# Reshaping a nanobody against a DtxR-family regulator

The starting design is a 112-residue nanobody (VHH) with no reliably modelled position on its target, a manganese-dependent DtxR-family transcriptional regulator from Halopenitus malekzadehii. The target sequence may cover just one domain.

Target: MSTLPEMERRGVHYLLAVAVLSDADDEERVPTGEIRSVLDVAPATVTEMVSKLDDRGLVDHEKYHGVTLTRHGDAIASDLAARVCVVSTYFESEFAAELDHRAAIDIAFTLPADGISTIREVTDSPCLDLCPEADGTAENRADR

Starting nanobody: EVQLVESGGGLVQAGGSLRLSCVASGIRTRIYMVAWYRQPPGNERDWVATISRSGTNYADSVKGRFTVSRDNAKNTLYLQMNSLEPEDTATYYCWDWFLGIWGQGTLVTVSS

Here is the predicted structure of the unmutated complex.
Amino acid sequence: MSTLPEMERRGVHYLLAVAVLSDADDEERVPTGEIRSVLDVAPATVTEMVSKLDDRGLVDHEKYHGVTLTRHGDAIASDLAARVCVVSTYFESEFAAELDHRAAIDIAFTLPADGISTIREVTDSPCLDLCPEADGTAENRADR
Amino acid sequence: EVQLVESGGGLVQAGGSLRLSCVASGIRTRIYMVAWYRQPPGNERDWVATISRSGTNYADSVKGRFTVSRDNAKNTLYLQMNSLEPEDTATYYCWDWFLGIWGQGTLVTVSS
Repeated sequence: MSTLPEMERRGVHYLLAVAVLSDADDEERVPTGEIRSVLDVAPATVTEMVSKLDDRGLVDHEKYHGVTLTRHGDAIASDLAARVCVVSTYFESEFAAELDHRAAIDIAFTLPADGISTIREVTDSPCLDLCPEADGTAENRADR
Repeated sequence: EVQLVESGGGLVQAGGSLRLSCVASGIRTRIYMVAWYRQPPGNERDWVATISRSGTNYADSVKGRFTVSRDNAKNTLYLQMNSLEPEDTATYYCWDWFLGIWGQGTLVTVSS
């Protein structure tokens, strides 16, 4: 089963927050205060989790100057974002159910890659066509 | 706290045009994936259009009449609605898939 690299479930939320706050055309670092605001968590918690992501090579944290995604982190975040899109869209279109965004992230993180593919195949909803492709591997983006 | 605020709704005659805006506030804006939905009176919310980093897409009922665009310098997402029909009457919402938040909505009424 093709899976995302191992990381804590909480770390996924932080990685995605950095990705959402990042501009692909902008070199500015994301201040930890913005991450804290989006996630509504304590400052010490942000510092701890960003440090773990840095240790994993997913972000580059410069103390007092903020956070950027590494190339590896960006690839993983893009795959996760695609999964979250599919899960959120599926629940809204098939069940008229609006998931809490934390729940959508947790479900998307837990599902295997073939679970995401199955949702796309068994659901006849044009909304799912809007979601980016989740390729299941950060390095294999040439298969677009 | 991050909020989405829609504006630009109003009363317009059939065949007319409106431009809706969606502004994200509370942090630097990013558009990873944001969608426009609409809720006609007494009906469920329908998807209208999506804009993401990879492009745009539209519901069949609005293709060729509606255009979604963004202005990152103004932290604003737009929905340009042309050739409006009475069936387009609805409250229009923007939705951010990552934050899981909706705007409060802006009412569009198309009279014939």

All structures here are computed, and so is every verdict on whether binding rises, falls or holds; nothing is measured. Each trial mutates the running best, initially this starting nanobody, and is compared with it. Numbering runs sequentially along each chain rather than following an antibody scheme.

## 1. What do T50R and R53M do in CDR2?

Prediction: The pair ranks lower and is dropped. The nanobody lacks a dependable pose both before and after, so contacts cannot explain the result.

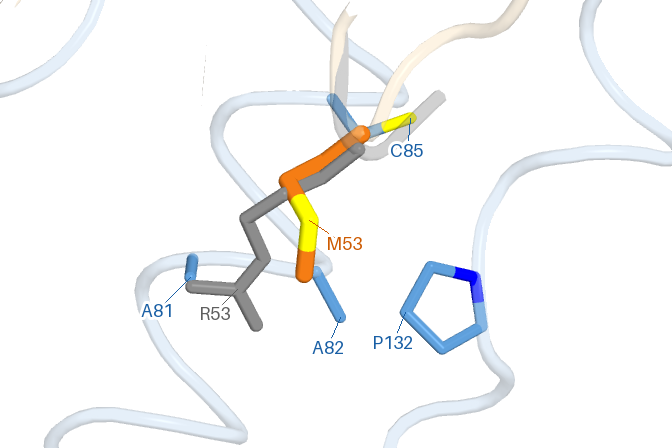
R53M near target A81, A82 and C85, with the old binder laid onto the new pose (old side chain gray, new orange, target residues blue). Each close-up shows one of several predicted models, with close polar atoms joined by dashes; only those that persist from model to model count as bonds in the text.

## 2. How does W97F fare in CDR3?

Prediction: The design ranks about level with the start, which stays the running best. With either aromatic ring, the model leaves the nanobody's placement uncertain.

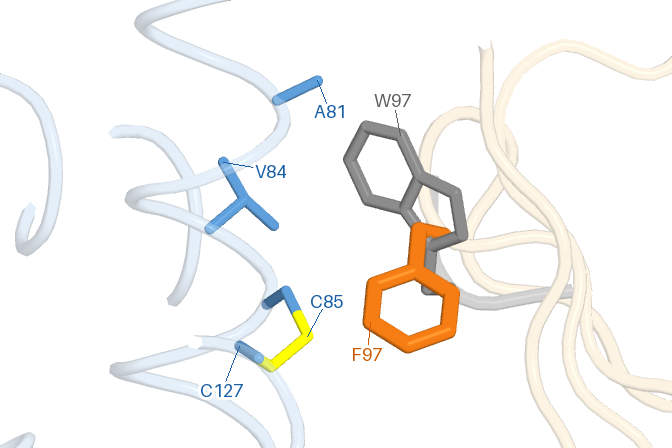
W97F beside target A81, V84, C85 and C127.

## 3. What about T50V on its own?

Prediction: T50V scores far above the start and becomes the running best. A credible pose emerges, with V50 resting against target P126. Valine replaces threonine's hydroxyl with a methyl group, which probably suits the nonpolar proline ring.

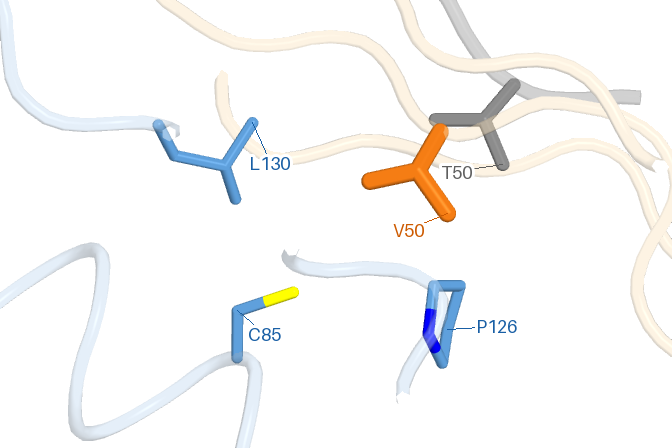
T50V with target C85, P126 and L130.

## 4. What happens with F98D in CDR3?

Prediction: Predicted affinity decreases sharply, and the mutation is discarded. F98 nestles among target L16, A17, V20, V38 and I105; with aspartate, the whole pose becomes uncertain. This hydrophobic patch likely offers a carboxylate nothing to make up for the water it would lose.

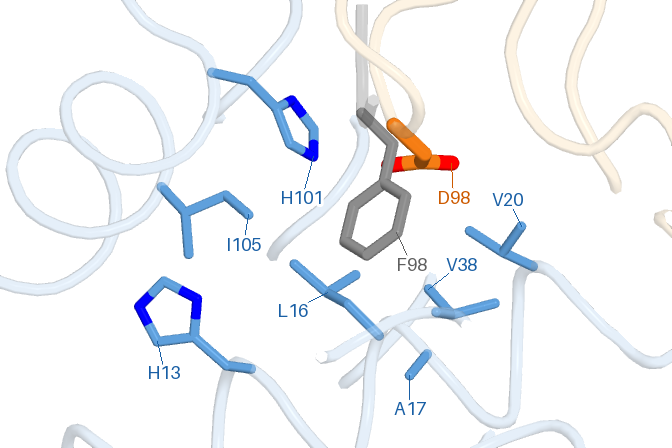
F98D among target L16, A17, V20, V38 and I105.

## 5. How do R28Y and R30K affect CDR1?

Prediction: Predicted binding is stronger, and both mutations join the running best. R28 had formed a salt bridge with target E34, and R30 another with target D26. Both bridges disappear: Y28 only grazes target V20 and L21, while K30 brushes target V20 and S22.

Elsewhere, binder M33, N57 and W95 gain packing against target V84, L128 and E92, respectively, though some other contacts go. The benefit may come from this wider resettling, and neither mutation can be credited alone.

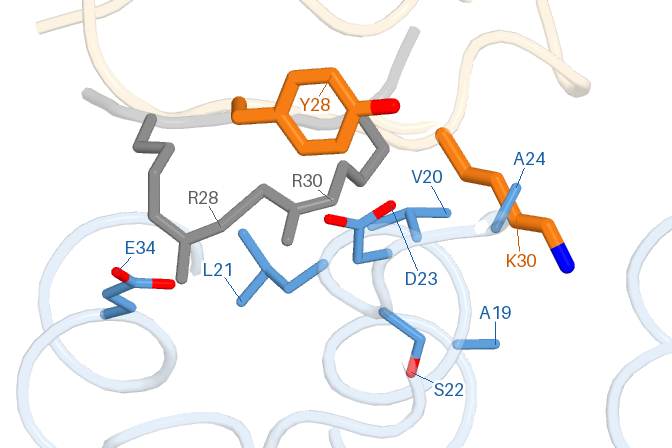
R28Y and R30K near target V20, L21, S22, D23 and E34.

## 6. Where does N57Q in CDR2 rank?

Prediction: It ranks lower, so N57 stays. The asparagine hydrogen-bonds to the backbone of target P126 and lies against target L128, whereas glutamine only skims target P126 and D129. One extra methylene probably puts the amide out of register, and new hydrogen bonds from binder Y32 and W102 do not compensate.

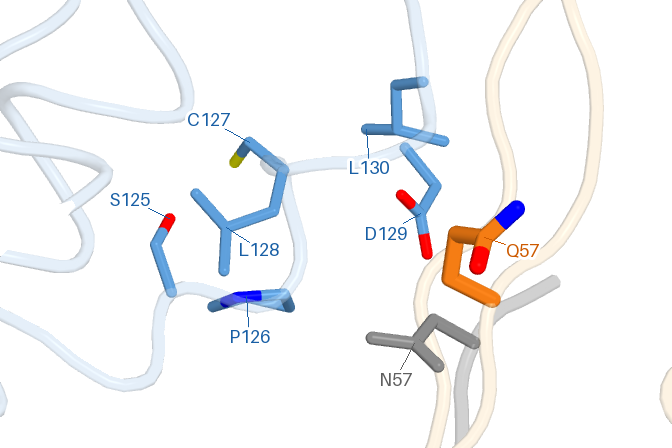
N57Q alongside target P126, L128 and D129.

## 7. What is the effect of W95L in CDR3?

Prediction: W95L is predicted to be severely damaging and is left behind. Tryptophan spreads across S88, T89 and E92 on a target helix, while leucine makes no lasting contact. Although still hydrophobic, it seems too small to span that surface.

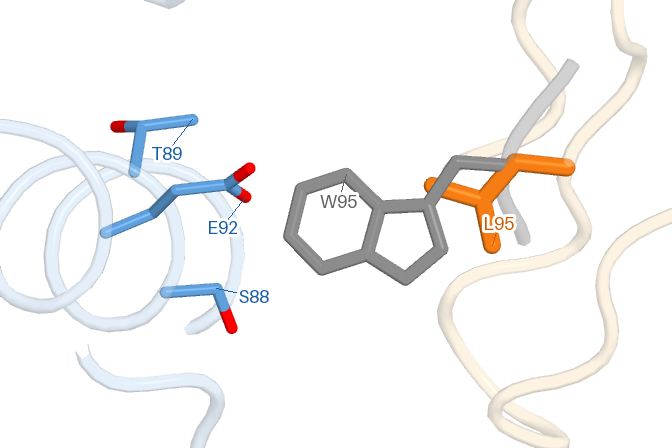
W95L facing target S88, T89 and E92.

## 8. What does W97F do in the current background?

Prediction: This time it scores above the running best and is carried forward. W97 touches target V84, C85 and S88, and F97 keeps the latter two. The shorter contact list does not explain the gain, though the smaller ring may fit more comfortably. A mutation that looks neutral without a settled pose can evidently matter once there is one.

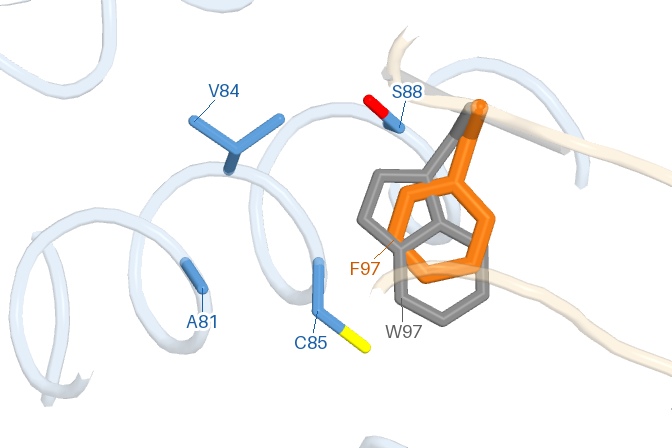
W97F against target V84, C85 and S88.

## 9. How does CDR2 respond to R53Q?

Prediction: Predicted binding is much weaker, and R53 is retained. Its salt bridge with target D74 gives way to a hydrogen bond from glutamine to target S78. The pose shifts, and binder R45 loses its bridge to target E92. Binder K30 now pairs with target D74, but that apparently cannot replace the arginine's anchoring role.

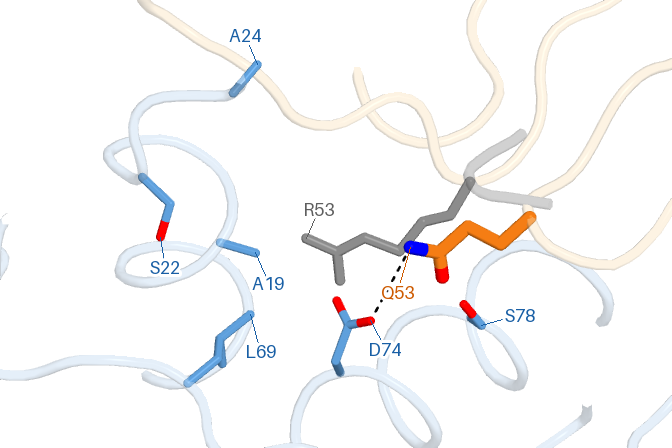
R53Q near target D74 and S78.

## 10. What comes of combining M33Q and R53N?

Prediction: The combination scores below the running best and is not kept. In CDR1, M33 sits against target A81 and V84. In the shifted pose, Q33 instead meets target C85, C127, L128 and L130, hydrogen-bonding to the L128 backbone. N53 trades the bridge to target D74 for a hydrogen bond to the backbone of target C131. Losing the arginine may again be costly, but the two effects cannot be separated.

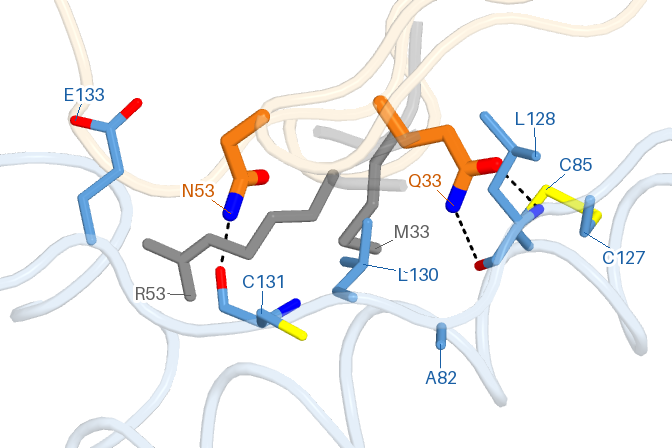
M33Q and R53N near target C85, L128, L130 and C131, with the old binder laid onto the new pose.

## 11. Does Y32L in CDR1 change anything?

Prediction: Y32L is predicted to be tolerated, with no clear gain, so the running best keeps Y32. Leucine preserves the packing on target A19 and V20 but no longer reaches target A81. Nonpolar contact here seems to matter more than tyrosine's hydroxyl.

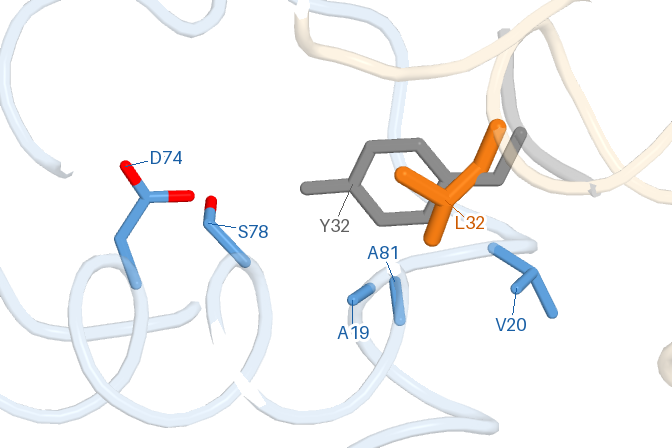
Y32L beside target A19, V20 and A81.

## 12. How does G55L play out in CDR2?

Prediction: Predicted affinity decreases, and glycine remains. G55 only glances off target L128, and leucine does little more at target D129. The pose moves, and binder F98 loses touch with target I105. The loop may need glycine's backbone freedom, or simply its small size.

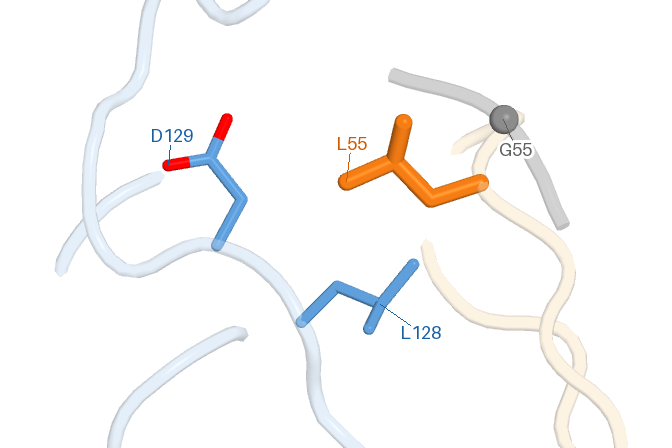
G55L near target L128 and D129.

## 13. And S54N, one position earlier?

Prediction: Predicted binding is essentially unchanged, and the mutation is not adopted. Serine lightly touches target L128 and L130, while asparagine packs more fully on L130. Either small polar residue appears adequate.

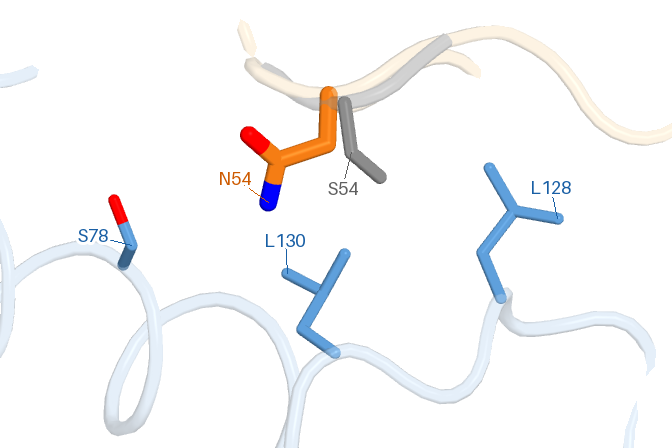
S54N with target L128 and L130.

## 14. What do R53Y and N57I do together?

Prediction: The pair ranks far lower and is set aside. Y53 contacts target A19, D74 and S78, but offers D74 a hydrogen bond in place of a salt bridge. I57 lies against target P126, D129 and L130, with no side-chain amide to bond to the P126 backbone. Added packing seems a poor trade for these polar links, consistent with the single mutations at both positions.

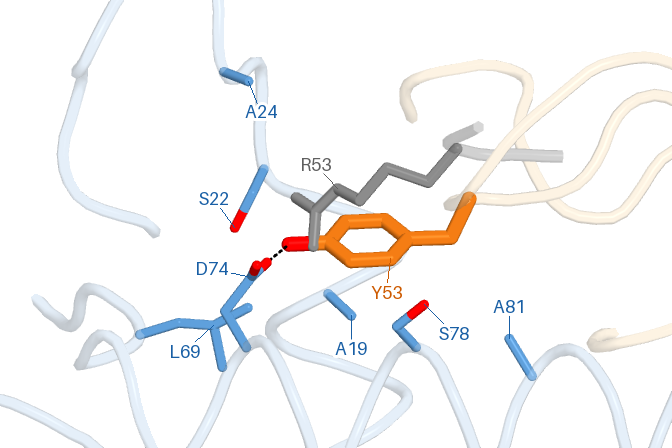
R53Y near target A19, D74 and S78.

## 15. How does F97S compare?

Prediction: It scores far below the running best, which keeps F97. Phenylalanine covers target C85 and S88, but serine reaches only C85, and binder W95 loses its contact with target E92. Taken with trial 8, this suggests the site needs nonpolar bulk, with phenylalanine a better fit than tryptophan.

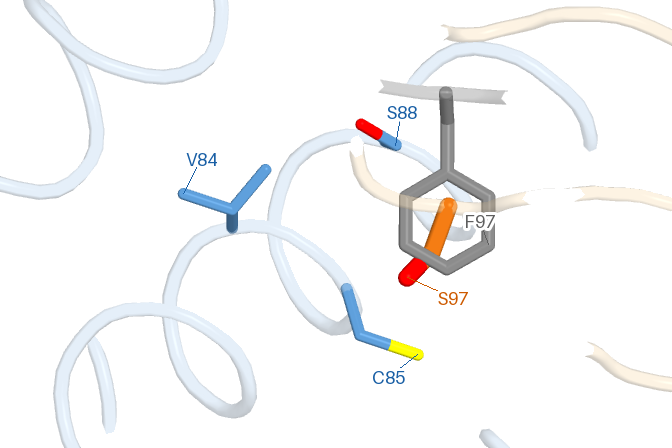
F97S opposite target V84, C85 and S88.

## 16. What follows from Y32W with S52L?

Prediction: The pair is predicted to be advantageous and becomes the running best. W32 keeps the contact with target V20, gives up those with target A19 and A81, and hydrogen-bonds to the backbone of target S22. In CDR2, S52 had scarcely reached target L128, whereas L52 settles against target A81, A82, C85 and L130. Binder R53 also gains hydrogen bonds to the backbone of target A19 and S22. Both the extra hydrophobic packing and the new bonds could help; neither mutation is tested alone.

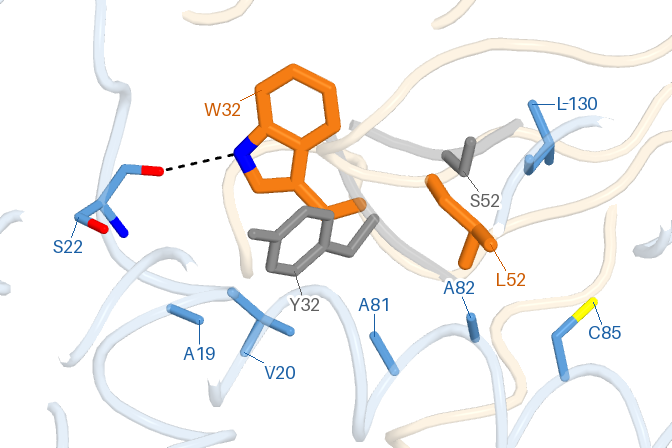
Y32W and S52L among target V20, S22, A81, A82, C85 and L130.

## What this target wants

The best design overall comes from trial 16 and carries R28Y, R30K, Y32W, T50V, S52L and W97F. It ranks far higher than the start and has a confidently predicted interface.

Final nanobody: EVQLVESGGGLVQAGGSLRLSCVASGIYTKIWMVAWYRQPPGNERDWVAVILRSGTNYADSVKGRFTVSRDNAKNTLYLQMNSLEPEDTATYYCWDFFLGIWGQGTLVTVSS

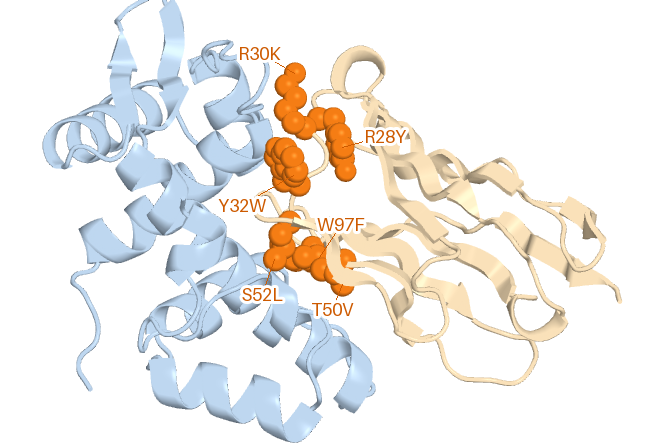
The whole final complex, with the target pale blue, the binder pale orange and side chains that differ from the start as orange spheres.

The predictions favor three aromatic CDR3 residues against the target's helices: F98 on the hydrophobic patch of target L16, A17, V20 and I105, F97 on target V84, C85 and S88, and W95 across target S88, T89 and E92. In CDR2 they favor a small nonpolar V50 against target P126. The best design also places binder L52 and M33 around target A81, and binder W32 on target V20, although their individual contributions are less certain.

Around that packing, the predictions favor specific polar links: binder R53 paired with target D74, and the short amide of binder N57 bonded to the backbone of target P126. Framework R45 adds a salt bridge to target E92, though it is never mutated. Binder positions 32 and 54 allow some variation.

They argue against a carboxylate at binder position 98, shrinking 95 to leucine or 97 to serine, adding bulk at 55, lengthening 57 and removing the positive charge at 53. Salt bridges are not all equally valuable, however: the two from the original CDR1 arginines are lost in a design predicted to bind better.